The target is the DUF7736 domain-containing protein from Marvinvirus.

Target sequence: MNPAPREFDIAVVLSVYYDILLCAFEDYRELLNYMTGHDVAIWEIPRARRLCADALEIQYPILTLPLMPEGFKNDHMHSGKFIRKATKDFGAPLLPVAPIDPGKFVPHGPFEGDAYVKAGS

Starting minibinder: GRPTPAERQIIEDILDIRDWLRRTLSPEGSASLPEGEIRYLQRRYRRFERDAAAWYRRLRARLAAQ

Co-folded model of the target and the binder:
Amino acid sequence: MNPAPREFDIAVVLSVYYDILLCAFEDYRELLNYMTGHDVAIWEIPRARRLCADALEIQYPILTLPLMPEGFKNDHMHSGKFIRKATKDFGAPLLPVAPIDPGKFVPHGPFEGDAYVKAGS
Amino acid sequence: GRPTPAERQIIEDILDIRDWLRRTLSPEGSASLPEGEIRYLQRRYRRFERDAAAWYRRLRARLAAQ
Repeated sequence: MNPAPREFDIAVVLSVYYDILLCAFEDYRELLNYMTGHDVAIWEIPRARRLCADALEIQYPILTLPLMPEGFKNDHMHSGKFIRKATKDFGAPLLPVAPIDPGKFVPHGPFEGDAYVKAGS
Repeated sequence: GRPTPAERQIIEDILDIRDWLRRTLSPEGSASLPEGEIRYLQRRYRRFERDAAAWYRRLRARLAAQ
């Protein structure tokens, strides 16, 4: 295997894939930052997430199966059961993740950092 | 005038962010989040809405000038 990809808690991977916070927000954002190679701003999250989720599906084709139960509720009991079942299905609590191609994520937006585009005066 | 392709992408991003924040902050989306993270996201949502409104005002002014 080429340079070992970073490993992430399966709850973080599932959070990005399903777009639901099963983990701390900081960990969710860290996976996005790792996969995109960019310090993802909050307004960039939906676009970054979609790119990362597509890449995760390629890396883990099991994600194409209906793993999330119908009627799932993001409370401690349901999320804990889901994560435990997924850990068993994937065979590990930590998953190696490869980043996306470097050019796929183009950072942009009117709110990057604290900067705004001002109208001329 | 019409929004440029870049401006259309920003509009789509604003709509996506708003939807993401609303889903994440809903009772269903936030049930497993610590209260501190919920408050952080609520502050970011308020700031985002202020900034989005300002950006839309600038866009409208630019389009009216064309």

All structures, and all verdicts on whether a change helped, hurt or left binding alone, were computed rather than measured.

## Variant 1: positions 51 and 58

D51→F/R58→H made the design far more likely to bind, by the model, and it replaced the start as the reference for comparison. In the binder's third helix, D51 had rested against target F111, whereas F51 reached target W43, Y116 and V117. H58 also met Y116, where R58 had lacked a stable partner. The binder shifted, losing several contacts with target P110 and F111 while its D13 gained a salt bridge to target R47. The new aromatic packing or the shift could have helped, and neither change can take the credit alone.

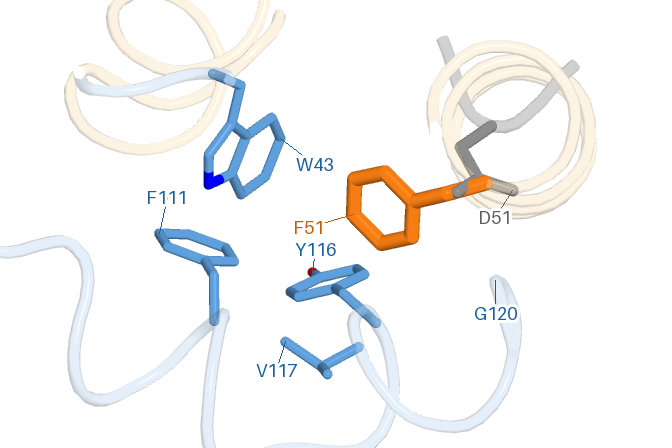
Binder D51→F, with the old side chain in gray, the new one in orange, and target W43, F111, Y116 and V117 in blue. These views use one predicted model apiece and draw its polar contacts as dashes; only those that persist from model to model count as bonds in the text.

## Variant 2: positions 51 and 58

With F51→D/H58→M, predicted binding became far less likely. In the reference, F51 lay against target W43, Y116 and V117, and H58 against Y116. The variant could not be placed reliably on the target, so the loss of this ring packing is only a possible explanation.

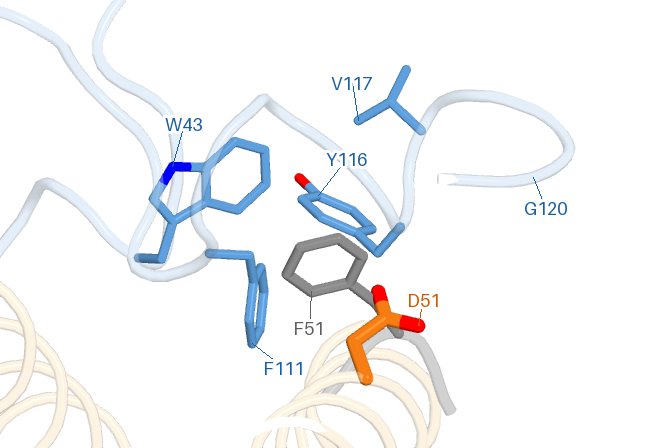
Binder F51→D beside target W43, F111, Y116 and V117.

## Variant 3: position 32

The model rated S32→G more likely to bind, and it became the reference. In the loop before the binder's third helix, serine had hydrogen-bonded to target N74 and touched N74, D75 and H76. Glycine kept only the bond between its backbone and that of N74. Fewer contacts do not explain a gain, but glycine allows backbone angles that other residues find costly and may have let the loop settle more easily.

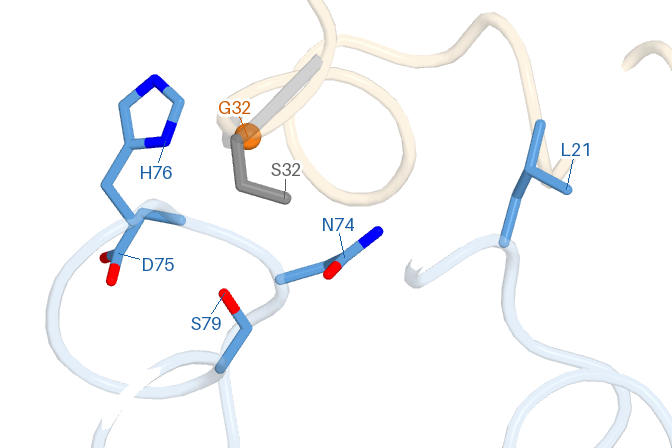
Binder S32→G near target N74, D75 and H76.

## Variant 4: positions 16, 51 and 55

D16→E/F51→L/W55→V was far less likely to bind, by the model. D16, in the binder's first helix, had touched target P46 and formed a salt bridge with target R50, while F51 and W55 both met target F111 in this reference. Lengthening the acid and shrinking both aromatic residues left no dependable structure, and the blame cannot be divided among the changes.

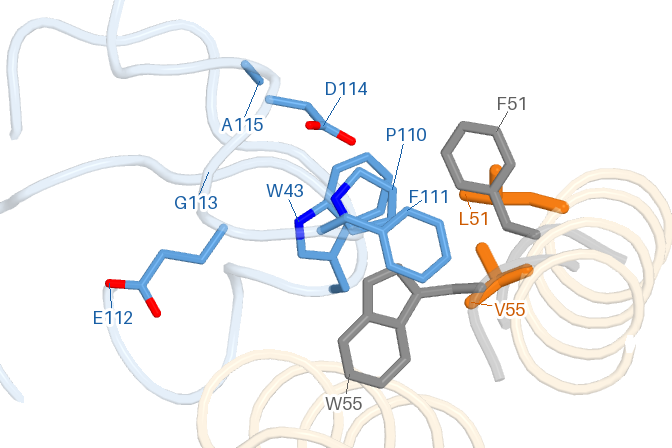
Binder F51→L/W55→V with target W43, P110 and F111.

## Variant 5: positions 41 and 51

The computed likelihood of binding fell steeply with L41→T/F51→M. These residues had supported separate stretches of the binder's third helix, L41 on target F25 and F51 on target F111. No convincing arrangement emerged for the variant. A small, polar threonine might cover F25 poorly, although the loss of the ring at position 51 could also have mattered.

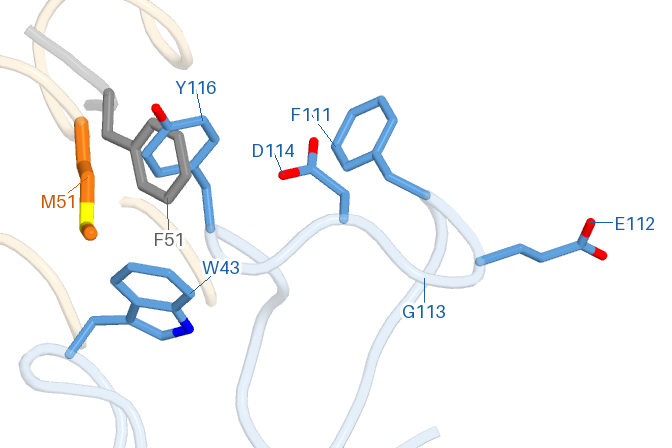
Binder F51→M alongside target W43, F111 and Y116.

## Variant 6: position 10

I10→M raised the predicted likelihood of binding and was carried into the reference. From the binder's first helix, isoleucine had touched target W43 and H108. Methionine kept both and reached target F111 as well, though binder D13 lost its contact with W43. A longer, unbranched side chain probably fitted better among these rings, and sulfur often interacts favorably with aromatic groups.

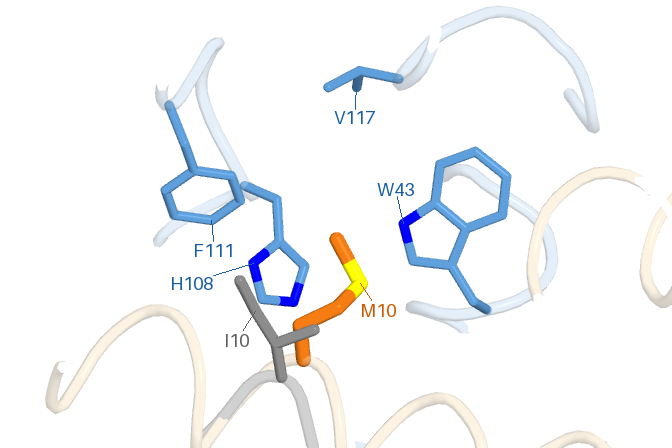
Binder I10→M among target W43, H108, F111 and V117.

## Variant 7: positions 17 and 58

After I17→M/H58→R, the model found the design about as likely to bind as before, so the reference stood. M17 kept the contacts of I17 with target I42, W43 and P46 and added target I45. Binder position 58 traded target Y116 for F111. Both changes may have been neutral, or a gain from one may have offset a loss from the other.

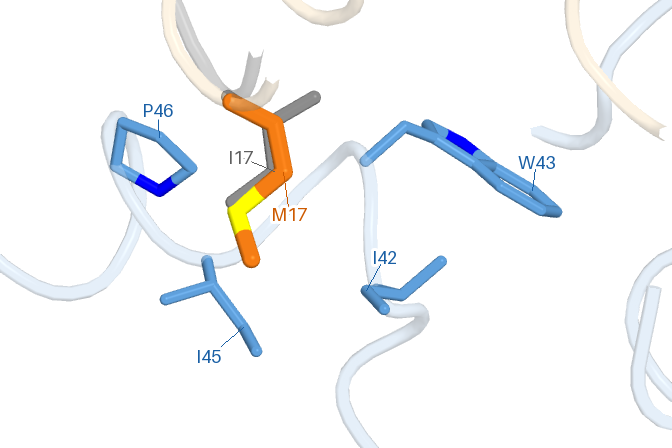
Binder I17→M with target I42, W43, I45 and P46.

## Variant 8: positions 44 and 58

R44→I/H58→R left the design less likely to bind, by the model. Binder R44 had touched target I42 and formed a salt bridge with target E26, while sitting near the like charge of target R29. Isoleucine gave up both charge interactions and lay against target F25 and I42. R58 paired with target D114 in place of the histidine's contact with Y116, and binder F48 came away from target I42 and W43. The losses apparently outweighed the gains in this combination.

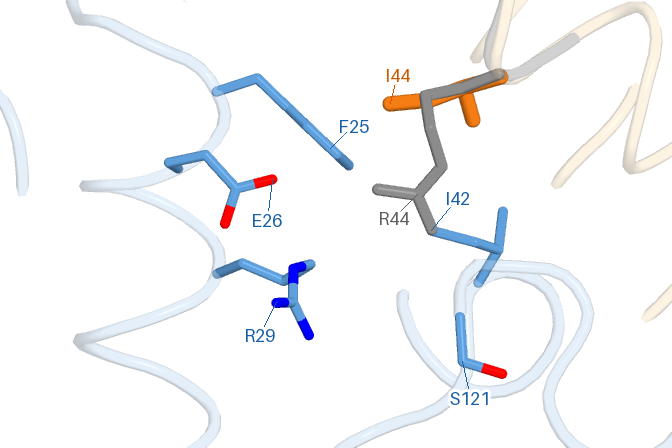
Binder R44→I near target F25, E26, R29 and I42.

## Variant 9: positions 16, 28 and 40

The model judged D16→E/E28→K/Y40→F far less likely to bind. In the reference, D16 paired with target R50, E28 only grazed target N74, and Y40 lay against target F25 and E26, hydrogen-bonding to the latter. The variant had no trustworthy placement. A displaced salt bridge or the missing tyrosine hydroxyl could have been responsible, but the charge reversal cannot be excluded.

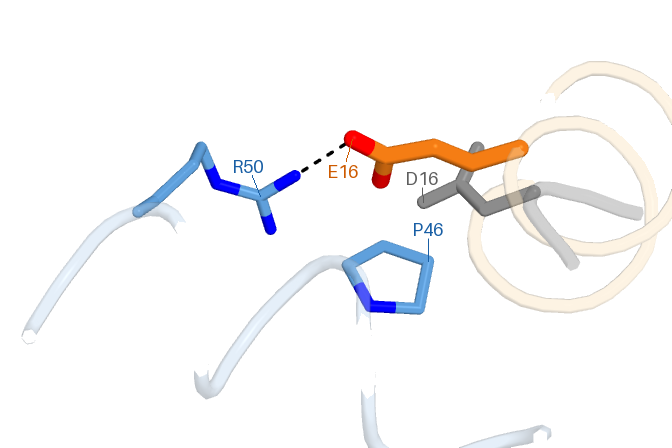
Binder D16→E beside target P46 and R50.

## Variant 10: position 32

G32→S made predicted binding less likely. Serine restored its extra hydrogen bonds to target N74 and its contacts along N74, D75 and H76, and binder E28 regained a backbone bond to N74. As in variant 3, glycine did better despite touching less. Polar groups must give up water to bond across an interface, so an added hydrogen bond need not be a net gain.

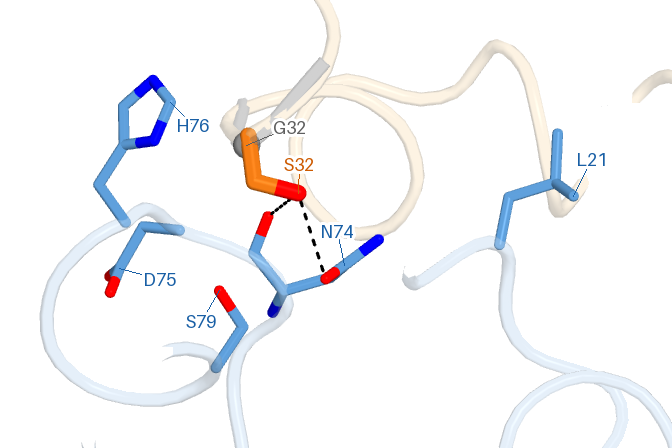
Binder G32→S with target N74, D75 and H76.

## Variant 11: position 23

With R23→S, the design was far less likely to bind, by the model. Arginine had reached from the binder's first helix to form a salt bridge with target D19, while the short, neutral serine made no lasting contact with the target. Because this change came alone, it gave good grounds for inferring that the charge pair mattered.

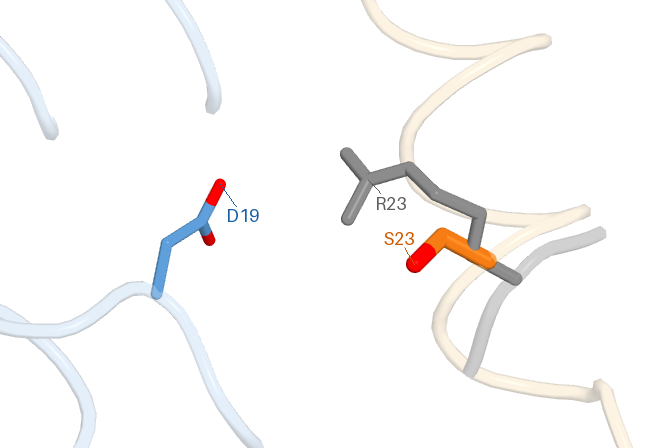
Binder R23→S and target D19.

## Variant 12: positions 47, 48 and 55

R47→H/F48→Y/W55→F sharply lowered the modelled likelihood of binding. Binder position 47 only brushed the end of the target chain, before and after. F48 had rested on target I42 and W43, but Y48 found no consistent partner, and position 55 moved from target Y116 to F111. Binder R44 also lost its salt bridge to target E26. The added hydroxyl of Y48 may have suited the hydrophobic patch poorly, though it was not tested alone.

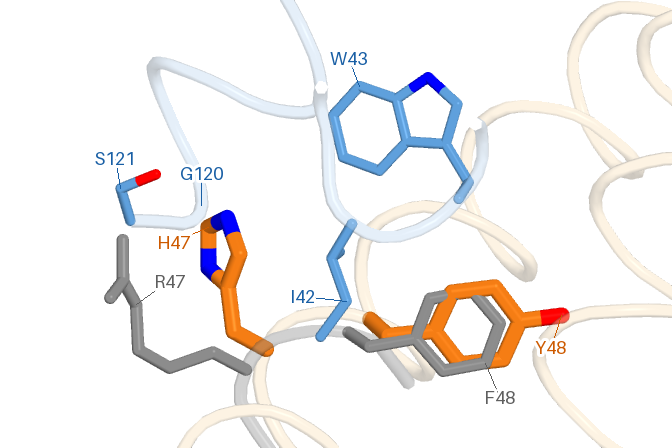
Binder R47→H/F48→Y near target I42, W43, G120 and S121.

## Variant 13: position 51

F51→L came out less likely to bind in the prediction. Leucine touched target W43 and V117, just as phenylalanine had in this reference, so the contact partners do not account for the drop. In this particular setting, a flat ring may have matched the surface better than a branched side chain.

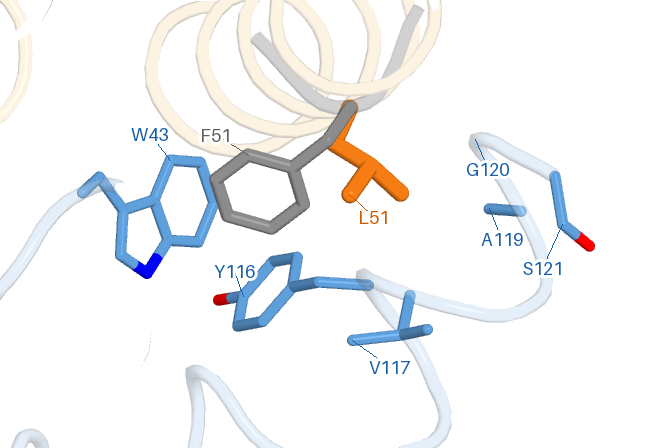
Binder F51→L beside target W43, Y116 and V117.

## Variant 14: position 13

By the model, D13→N made binding far less likely. Binder D13 had formed a salt bridge with target R47 and a hydrogen bond with target H108, and without it no reliable complex was predicted. Asparagine is nearly the same size as aspartate and can still hydrogen-bond, which points to the negative charge as the important feature.

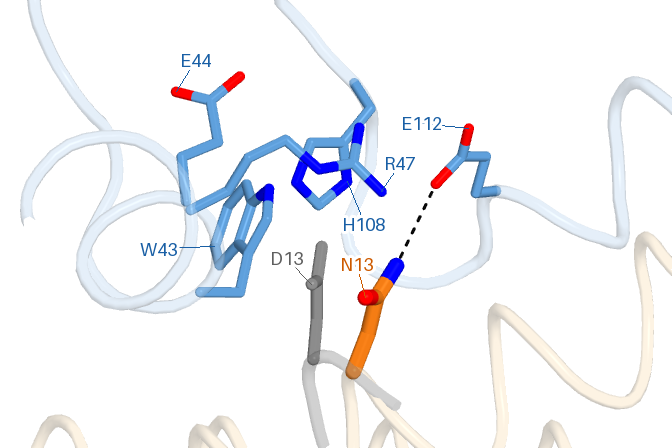
Binder D13→N with target W43, R47 and H108.

## Variant 15: position 48

F48→L left the predicted likelihood of binding essentially unchanged and was not carried forward. Phenylalanine had touched target I42 and W43, whereas leucine kept only W43. A hydrophobic side chain against that tryptophan seemed sufficient here, even without a ring.

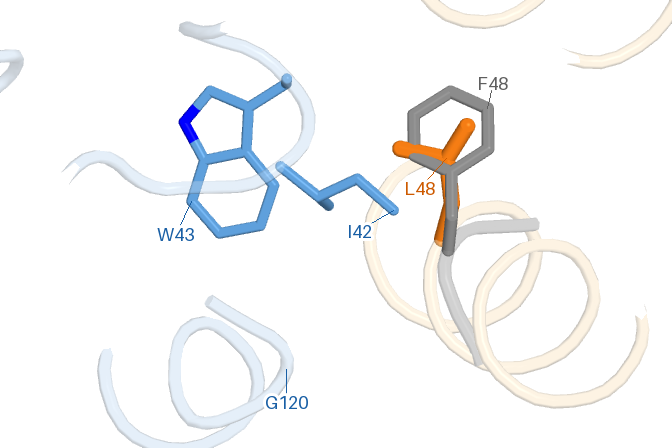
Binder F48→L next to target I42 and W43.

## Variant 16: position 21

The model found L21→K far less likely to bind. The binder's L21, in its first helix, had lain against target I42, and the variant could not be positioned with any certainty. Lysine would bring a charge to a nonpolar contact, which could have disturbed either the interface or the packing of the binder's own helices.

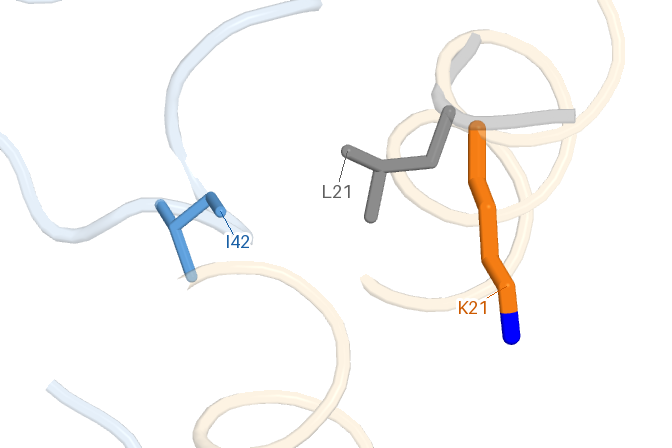
Binder L21→K near target I42, with the variant laid onto the reference's pose.

## Variant 17: positions 10, 31 and 58

M10→I/A31→K/H58→R brought a large fall in the computed likelihood of binding. M10 had sat among target W43, H108 and F111, A31 against target D75, and H58 against target Y116. The new structure was too uncertain to interpret. Variant 6 suggested that losing methionine cost something, but the other changes' shares remained unknown.

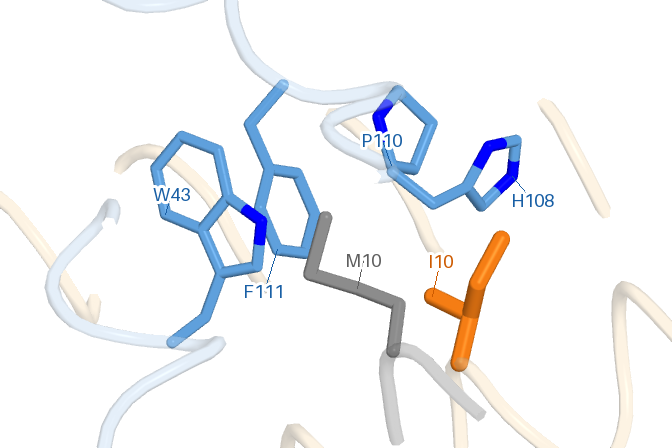
Binder M10→I among target W43, H108, P110 and F111.

## Variant 18: position 31

A31→T was less likely to bind, by the model. In the binder's second helix, threonine kept alanine's contact with target D75 and added a backbone hydrogen bond to target N74, as did binder E28. These gains leave the result unexplained. One possibility is that threonine, which branches close to the backbone, sat less comfortably in a helix.

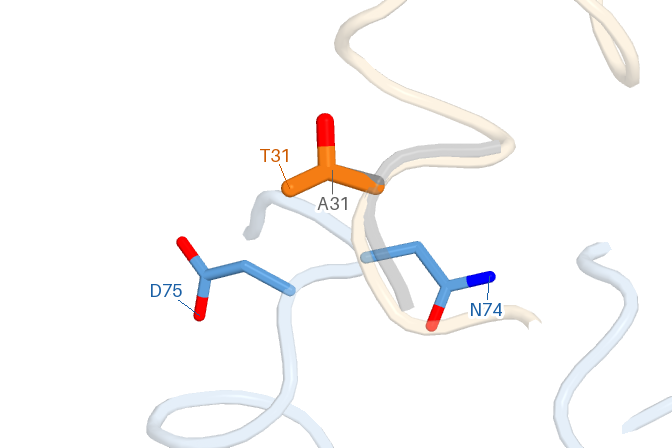
Binder A31→T beside target N74 and D75.

## Variant 19: positions 17, 44 and 51

I17→M/R44→I/F51→D was more likely to bind, by the model, and became the reference. M17 added target I45 to its contacts with I42, W43 and P46. I44 gave up the salt bridge to target E26, escaped the like charge of target R29, and met target F25, I42 and Y116. D51 kept target W43 but lost V117, while binder I14 and W55 both gained contact with W43.

Broader hydrophobic packing plausibly made the ring at position 51 dispensable. Each change had appeared earlier in a neutral or poorer variant, always alongside a replacement of binder H58, so their value may have depended on context, and none can be singled out.

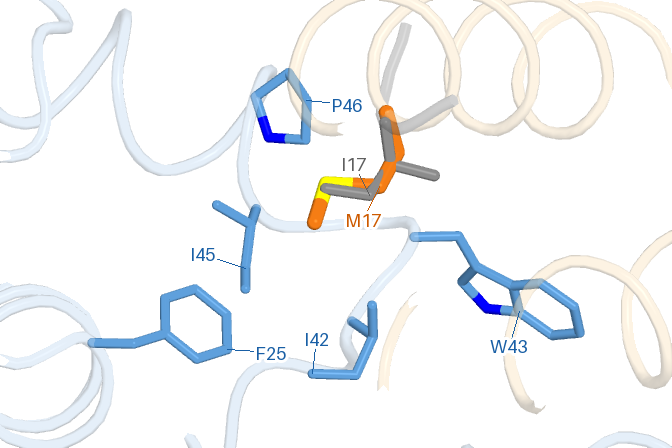
Binder I17→M with target F25, I42, W43, I45 and P46.

## What the predictions favor

Variant 19 was the best design overall, with a confidently modelled interface and a far higher predicted likelihood of binding than the start. It carried I10→M/I17→M/S32→G/R44→I/R58→H, position 51 having returned to aspartate.

Final minibinder: GRPTPAERQMIEDILDMRDWLRRTLSPEGSAGLPEGEIRYLQRIYRRFERDAAAWYRHLRARLAAQ

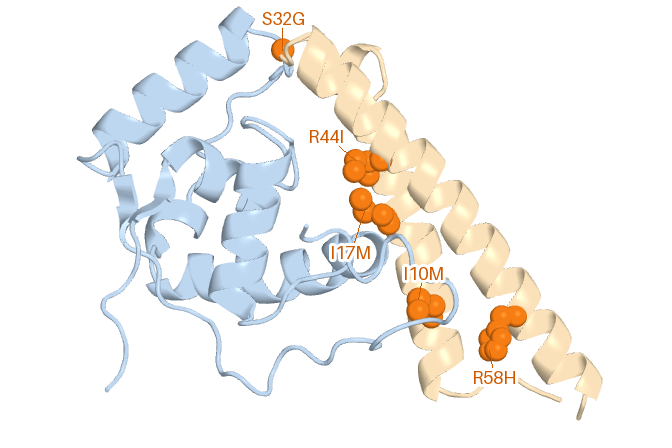
The whole final complex, with the target pale blue, the binder pale orange and the side chains that differ from the start as orange spheres.

The predictions favor a binder whose first helix matches the target's charges: D13 for target R47, R23 for target D19, and D16 for target R50. Single changes supported the first two, while glutamate at position 16 fared poorly but was tried only in combinations.

They also favor hydrophobic cover for target F25, I42, W43 and P46, supplied in the final binder by M10, I14, M17, W20, L41, I44, F48 and W55. Methionine was preferred to isoleucine at binder position 10, and position 48 accepted phenylalanine or leucine. Position 51 seemed to depend on its surroundings, since phenylalanine beat leucine, yet aspartate served alongside M17, I44 and H58. Against target N74 and D75, the small binder residues A31 and G32 did best.

The predictions argue against neutralizing binder D13 or R23, putting lysine at binder position 21, or enlarging positions 31 and 32, even when doing so adds hydrogen bonds.